A tyrosine flanked by arginines sits on the helical face of the target, a bacterial four helix bundle protein. Against this face lies a 79-residue minibinder made of two helices.

The target sequence is: MTSRFQPPPIIKAAEHMAVEIENAVRRFARYHRYQIGSDLRARSQQVFINANNAWRERAEQARWVAVLVRDIDALKQLLQIGKRVGAFASFRQFEMLIRQAEELGMQAGGWRRRLREVSHAQNAQADGVAQRGKKLSTRTALAGANS

The starting binder is: MSERVREIERLLDEVWEAAVAGQRALWNIQSMSGDEELRRRAIEASEALTKASKAIMAVLLEELEEAEEEARRERRRRS

In silico complex, binder last:
């Protein structure tokens, strides 16, 4: 009940982060707004979209979570570049954003780990069934090789 | 002079807003489909759009700096 009608916390966190980055970029000096600010805006929005795709697309969930983890890492790198070029209005603003990105990364990494555990269990079960039903050898398809 | 500065500022805003609109369309495409190839192409397009818009705005920022410097020279000559 609750899981289908309430998005996971990571989705709200990703949305909040995208909004906070939008607000920060609006305060950038003109050059930075139109340069590193463009990168920050695009990446933070992509993170939010991938979090939603991971929640909505059960069959593709592991793929979307893997993409999400990479996008968050890229966002952290862009935040560090923004700090280095002096784009943020204050160090505190940068600090709040990088902490949010780090928390998001920990949540996405945990989600990926849980999905890998489920995938390993499913593959072990599928291998067991395939071995019982194995009639013909096939060495070409990893997912269906034993069937 | 000041009209030139305002015109360049307007062009910067136009490019920024066009990039925002394009990015929004590309993320909508990504959220519509489980088609892996479509998603890959949309991500590549998003990166290309960001790179292109940054290049355009860099040119405009150089023009703006020159326009602002010219305006300062004009004020010095009148005083």
């Amino acid at each position: 009940m609750t899981s289908r009608f309430q998005p996971p916390p990571i989705i709200k966190a990703a949305e909040h982060m995208a909004v906070e980055i939008e607000n920060a970029v609006r305060r950038f000096a003109r050059y930075h707004r139109y340069q590193i600010g463009s990168d920050l805006r695009a990446r933070s929005q992509q993170v939010f979209i991938n979090a939603n795709n991971a929640w909505r697309e059960r069959a593709e969930q592991a793929r979307w979570v893997a993409v999400l983890v990479r996008d968050i890492d890229a966002l952290k790198q862009l935040l560090q570049i923004g700090k280095r070029v002096g784009a943020f209005a204050s160090f505190r603003q940068f600090e709040m954003l990088i902490r949010q990105a780090e928390e998001l990364g920990m949540q996405a990494g945990g989600w990926r780990r849980r999905l890998r555990e489920v995938s390993h269990a499913q593959n072990a079960q599928a291998d067991g069934v395939a071995q019982r039903g194995k009639k013909l050898s096939t060495r070409t398809a990893l997912a269906g090789a034993n069937s | 002079m000041s009209e030139r500065v305002r015109e360049i500022e307007r062009l910067l805003d136009e490019v920024w807003e066009a990039a925002v609109a394009g990015q929004r369309a590309l993320w909508n495409i990504q959220s519509m489909s489980g088609d892996e190839e479509l998603r890959r192409r949309a991500i590549e397009a998003s990166e290309a759009l960001t790179k292109a818009s940054k290049a355009i705005m860099a040119v405009l920022l150089e023009e703006l700096e020159e326009a602002e410097e010219e305006a300062r020279r004009e004020r010095r000559r009148r005083s």

All structures here are computed rather than measured, so read every effect on binding as a prediction. Each candidate carries mutations in the binder and is compared with its parent, the best design up to that point.

Suppose you need a binder at least as good as the parent. Does Asp13Ala clear that bar? No, it is predicted to fall short. The binder's Asp13 hydrogen bonds to that tyrosine, target Tyr34, and alanine's methyl group cannot do the same. The candidate has no reliably modelled placement on the target, so the lost bond is only a likely cause.

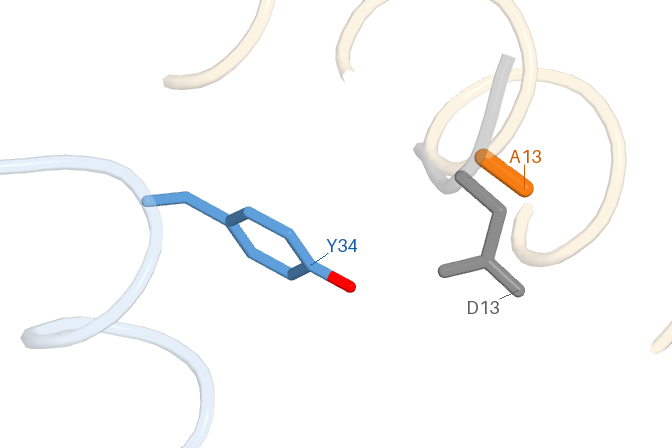
Asp13Ala is overlaid on the parent's pose near target Tyr34, with the old side chain gray, the new one orange and target residues blue. In every panel, a dashed line is a polar contact in that particular model; the text follows the consensus of the predictions, so the two can differ.

Can you order Glu9Gln without worrying about losing binding? No, binding is expected to drop. Glu9, on the binder's first helix, forms a salt bridge with target Arg30. Glutamine has nearly the same shape but no charge, which suggests that the charge matters, although this candidate's position is also uncertain.

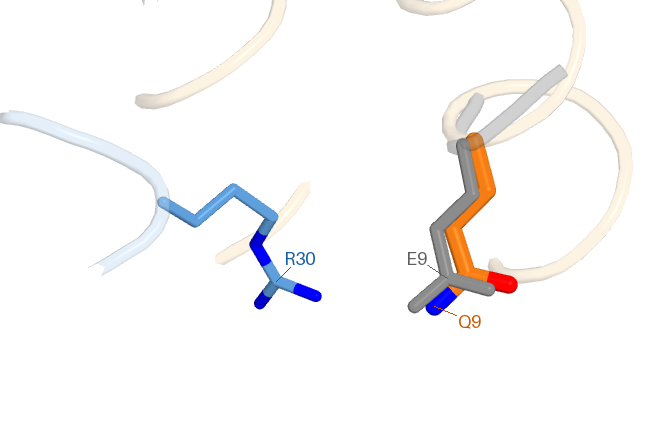
Glu9Gln is overlaid on the parent's pose beside target Arg30.

Do Asp13Leu and Leu64Thr together make the binder stickier? No, it is modelled as less sticky. Leucine cannot keep the hydrogen bond from binder Asp13 to target Tyr34, and threonine offers less surface where Leu64, on the second helix, rests against target Arg30. With no trustworthy pose and both mutations present, the blame cannot be divided.

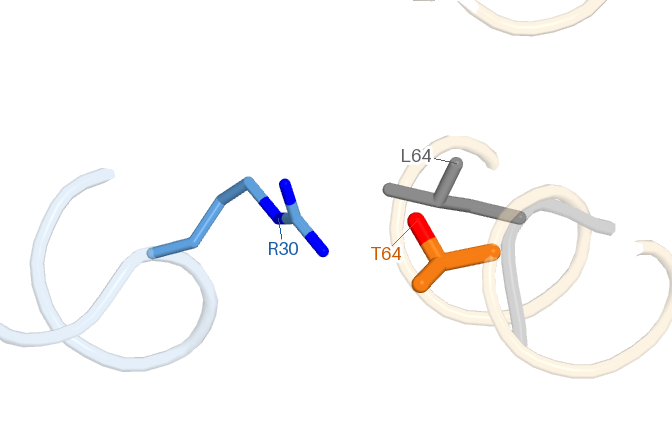
Leu64Thr is overlaid on the parent's pose beside target Arg30.

What does Trp27Leu with Gln30Ile do to binding? It strengthens predicted binding, and this candidate becomes the parent. On the binder's first helix, Trp27 lies against target Gln45 and Ile49; the smaller leucine keeps both and also reaches Phe48. Binder position 30 trades a hydrogen bond to target Gln46 for packing against Ile49. Aliphatic side chains plausibly suit this greasy patch, though neither mutation can take the credit alone.

The whole binder also shifts. Its Asp13 and Glu17 gain salt bridges to target Arg33 and Arg26 respectively, and its Trp16 meets Arg33, while its Arg39 leaves target Trp64 and its Lys54 leaves target Gln35.

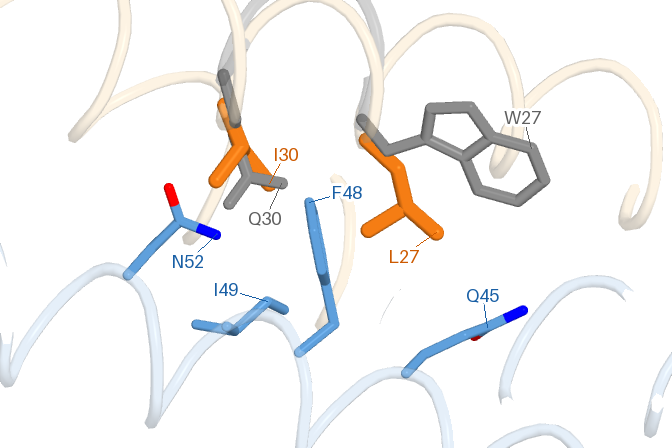
Trp27Leu and Gln30Ile appear near target Gln45, Phe48, Ile49 and Asn52, with the old binder overlaid on the new pose.

Is Arg39Gln deleterious to binding? Yes, it is predicted to be. In the shifted pose, Arg39 on the binder's second helix hydrogen bonds to target Asn53, lies along Arg56 despite their like charges, and forms a salt bridge with Glu57. Shorter, neutral glutamine cannot make that bridge, a plausible cost, though its own contacts cannot be reliably assigned.

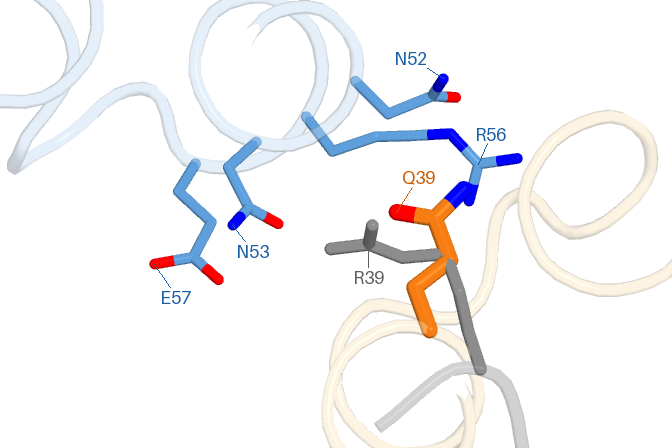
Arg39Gln is overlaid on the parent's pose among target Asn52, Asn53, Arg56 and Glu57.

Relative to the parent, is the candidate with Ile30Asp and Ser33Glu a tighter or a looser binder? Looser, by prediction. Binder Ile30 covers target Ile49, and Ser33, in the binder's loop, makes a backbone hydrogen bond with target Arg56. No dependable complex emerges, but a carboxylate is costly to bury against a hydrocarbon side chain. The loop mutation may contribute too.

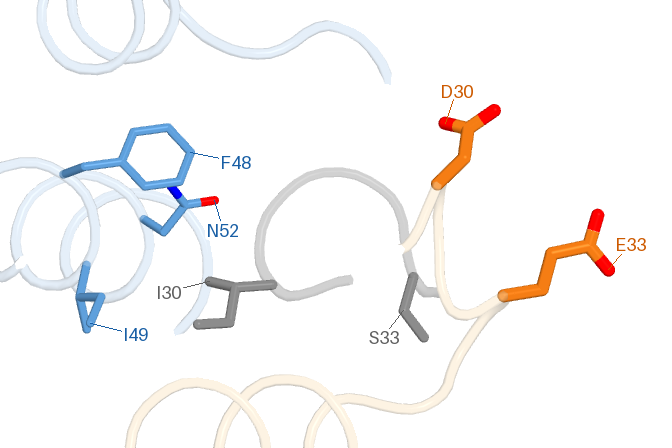
Ile30Asp and Ser33Glu are overlaid on the parent's pose with target Phe48, Ile49 and Asn52.

Does Leu12Trp with Ile30Ser at least match the parent? No, it is predicted to fall far short. Binder Leu12 sits against target Tyr34, where tryptophan may be too bulky, and serine has little of the nonpolar surface that Ile30 offers target Ile49. Either or both could be responsible, and the candidate cannot be placed with confidence.

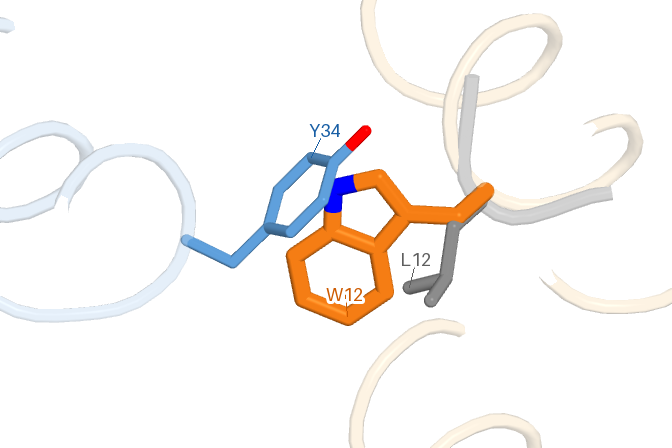
Leu12Trp is overlaid on the parent's pose beside target Tyr34.

Can you order Met32Lys without fear of losing binding? Yes, binding is expected to improve, and the mutation is carried forward. Met32, at the end of the binder's first helix, has no lasting contact with the target, and lysine only grazes target Arg56. Far away, binder Leu64 settles against target Arg30 again. These contacts do not readily explain the gain.

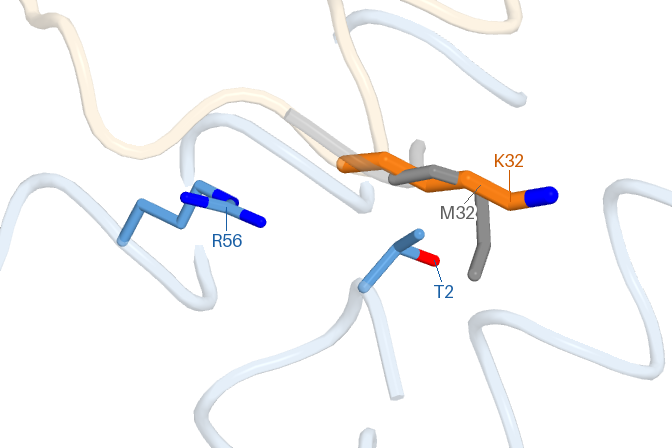
Met32Lys is shown with target Thr2 and Arg56.

Does Met57Phe make the binder stickier? Yes, it is modelled as stickier, and it joins the parent. Met57, on the binder's second helix, touches target Tyr34. Phenylalanine keeps that contact and extends to target Ser38, so a broad, rigid ring probably fills this space better than a flexible chain. Elsewhere, binder Glu36 gains a salt bridge with target Arg56.

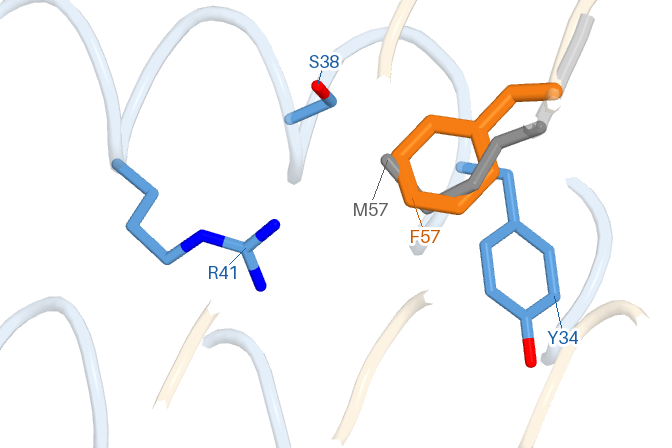
Met57Phe is shown with target Tyr34, Ser38 and Arg41.

What do Arg39His and Phe57Ile do to binding? Together they greatly weaken it in the prediction. Binder His39 hydrogen bonds to target Asn53 and Arg56 and still leans on Arg56, but the salt bridge to Glu57 is gone. Binder Ile57 keeps target Tyr34 and loses Ser38. The binder's Glu36 also parts from target Arg56, and its Leu61 from target Gln35. Hydrogen bonds apparently do not make up for the combined loss of charge pairing and packing.

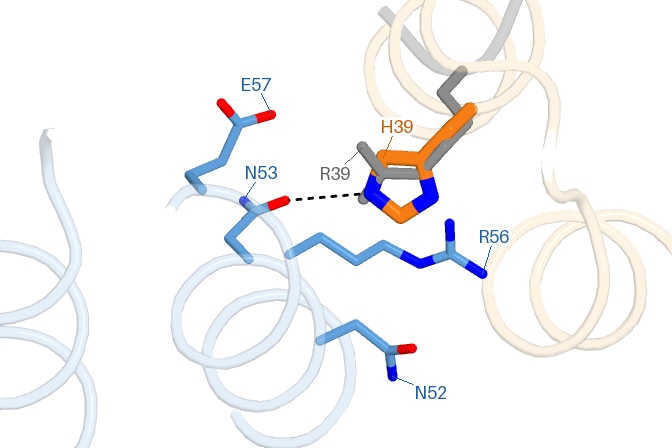
Arg39His is shown with target Asn52, Asn53, Arg56 and Glu57.

Is Trp16Tyr with Glu36Arg deleterious? No, the pair is predicted to be advantageous, and both mutations pass into the parent. On the binder's first helix, Tyr16 keeps tryptophan's contacts with target Arg33, Tyr34 and Arg41, and exchanges Val25 for Arg26. On the second helix, Glu36 pairs with target Arg56 but sits near the negative Glu57; arginine pairs with Glu57 instead.

Binder Arg24 also gains a salt bridge to target Glu22 and binder Lys54 meets target Ser38, while binder Arg39 loses its hydrogen bond to target Asn53. Relief of charge repulsion may help, as may the smaller ring, but their effects are not separated.

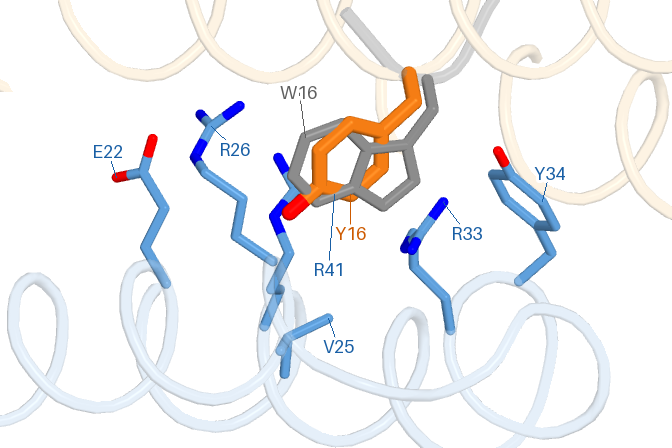
Trp16Tyr is shown with target Glu22, Val25, Arg26, Arg33, Tyr34 and Arg41.

Is the Arg24Lys candidate tighter or looser than the parent? Neither; its predicted affinity is about the same, and the parent stays. Binder Arg24 pairs with target Glu22 but also lies near the positive Arg26, whereas lysine makes no persistent contact. Losing an attraction and a repulsion together may roughly cancel out.

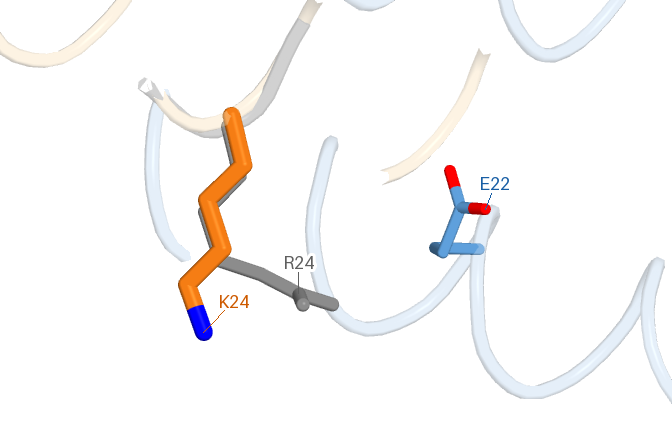
Arg24Lys is shown with target Glu22.

If you need to do at least as well as the parent, does Leu27Val qualify? No, its computed binding falls short. Valine still touches target Phe48 and Ile49 but no longer reaches Gln45, suggesting that leucine's extra length is useful. Binder Lys54 also loses target Ser38. New contacts from binder Asp13 to target Arg33 and from binder Arg36 to target Glu57 do not appear to compensate.

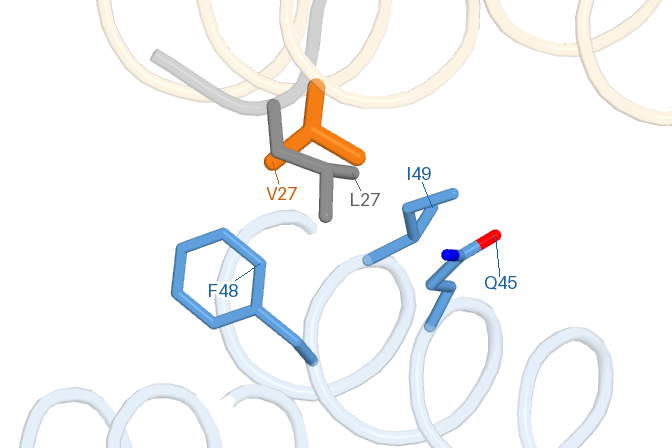
Leu27Val is shown with target Gln45, Phe48 and Ile49.

Can you order Lys32Glu without sacrificing binding? Yes, binding is expected to hold steady, though the parent keeps its lysine. Both side chains merely brush target Arg56. Since reversing the charge changes so little, the earlier gain over methionine may reflect a preference for a polar residue at this peripheral binder position.

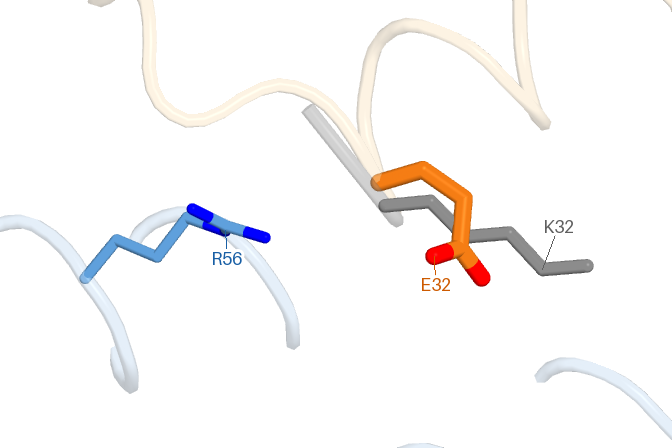
Lys32Glu is shown with target Arg56.

Do Gln23Ile and Leu64Tyr make the binder stickier? No, the prediction is less sticky. On the binder's first helix, Ile23 lies against target Gln45 just as glutamine does. On the second, Tyr64 loses leucine's contact with target Arg30, and binder Glu68 loses its salt bridge to the same arginine. Binder Asp13 gains hydrogen bonds to target Tyr34 and a salt bridge to Arg33, but the losses around Arg30 may outweigh them. A cost from Ile23 cannot be excluded.

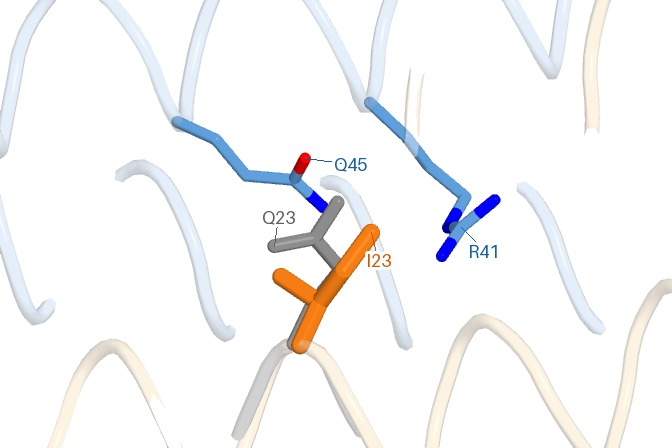
Gln23Ile is shown with target Arg41 and Gln45.

What does Ile30Lys do to binding? It sharply weakens predicted binding. Binder Ile30 now rests on target Ile49 and Asn52, and lysine keeps only Ile49. Farther off, binder Tyr16 loses target Arg41 and binder Phe57 loses target Ser38, although binder Asp13 gains a hydrogen bond to target Tyr34. This lone mutation supports what the paired aspartate and serine mutations suggest: the position seems to need a nonpolar side chain.

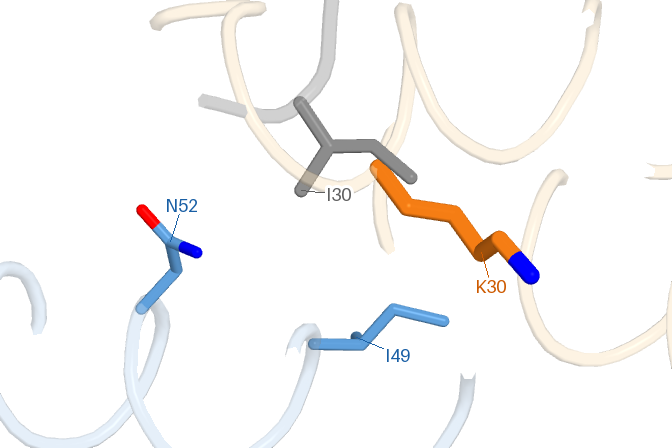
Ile30Lys is shown with target Ile49 and Asn52.

The best design overall carries Trp16Tyr, Trp27Leu, Gln30Ile, Met32Lys, Glu36Arg and Met57Phe. It is predicted to bind far better than the start, and its interface is modelled with confidence.

Its sequence is: MSERVREIERLLDEVYEAAVAGQRALLNIISKSGDRELRRRAIEASEALTKASKAIFAVLLEELEEAEEEARRERRRRS

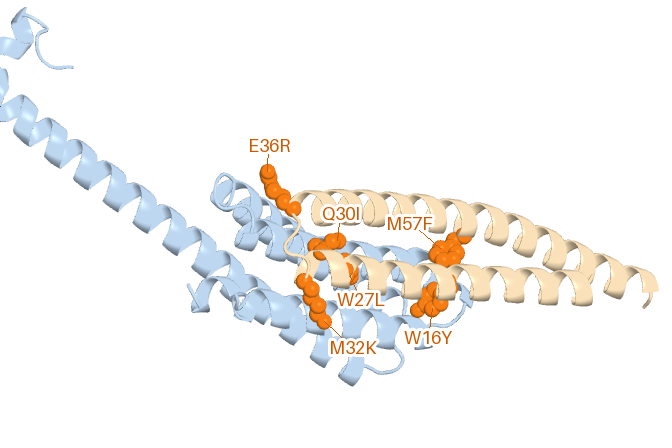
The whole final complex is shown with the target pale blue, the binder pale orange and the side chains that differ from the start as orange spheres.

The predictions favor a binder that covers two patches on this target. Around target Tyr34, they favor aromatic rings at binder positions 16 and 57, accompanied by leucines at 12 and 61. At target Phe48 and Ile49, they favor medium-sized aliphatic side chains, with leucine at binder position 27 and isoleucine at 30.

Complementary charges frame these patches. Binder Glu9 and Glu68 pair with target Arg30 while binder Leu64 lies against it, and binder Arg36 and Arg39 pair with target Glu57. Binder position 24 accepts lysine or arginine, and position 32 accepts either charge. In the binder, the predictions argue against neutralizing Glu9 or Arg39, making Asp13 nonpolar, shortening Leu27 and, most of all, putting a charged or small polar side chain at position 30.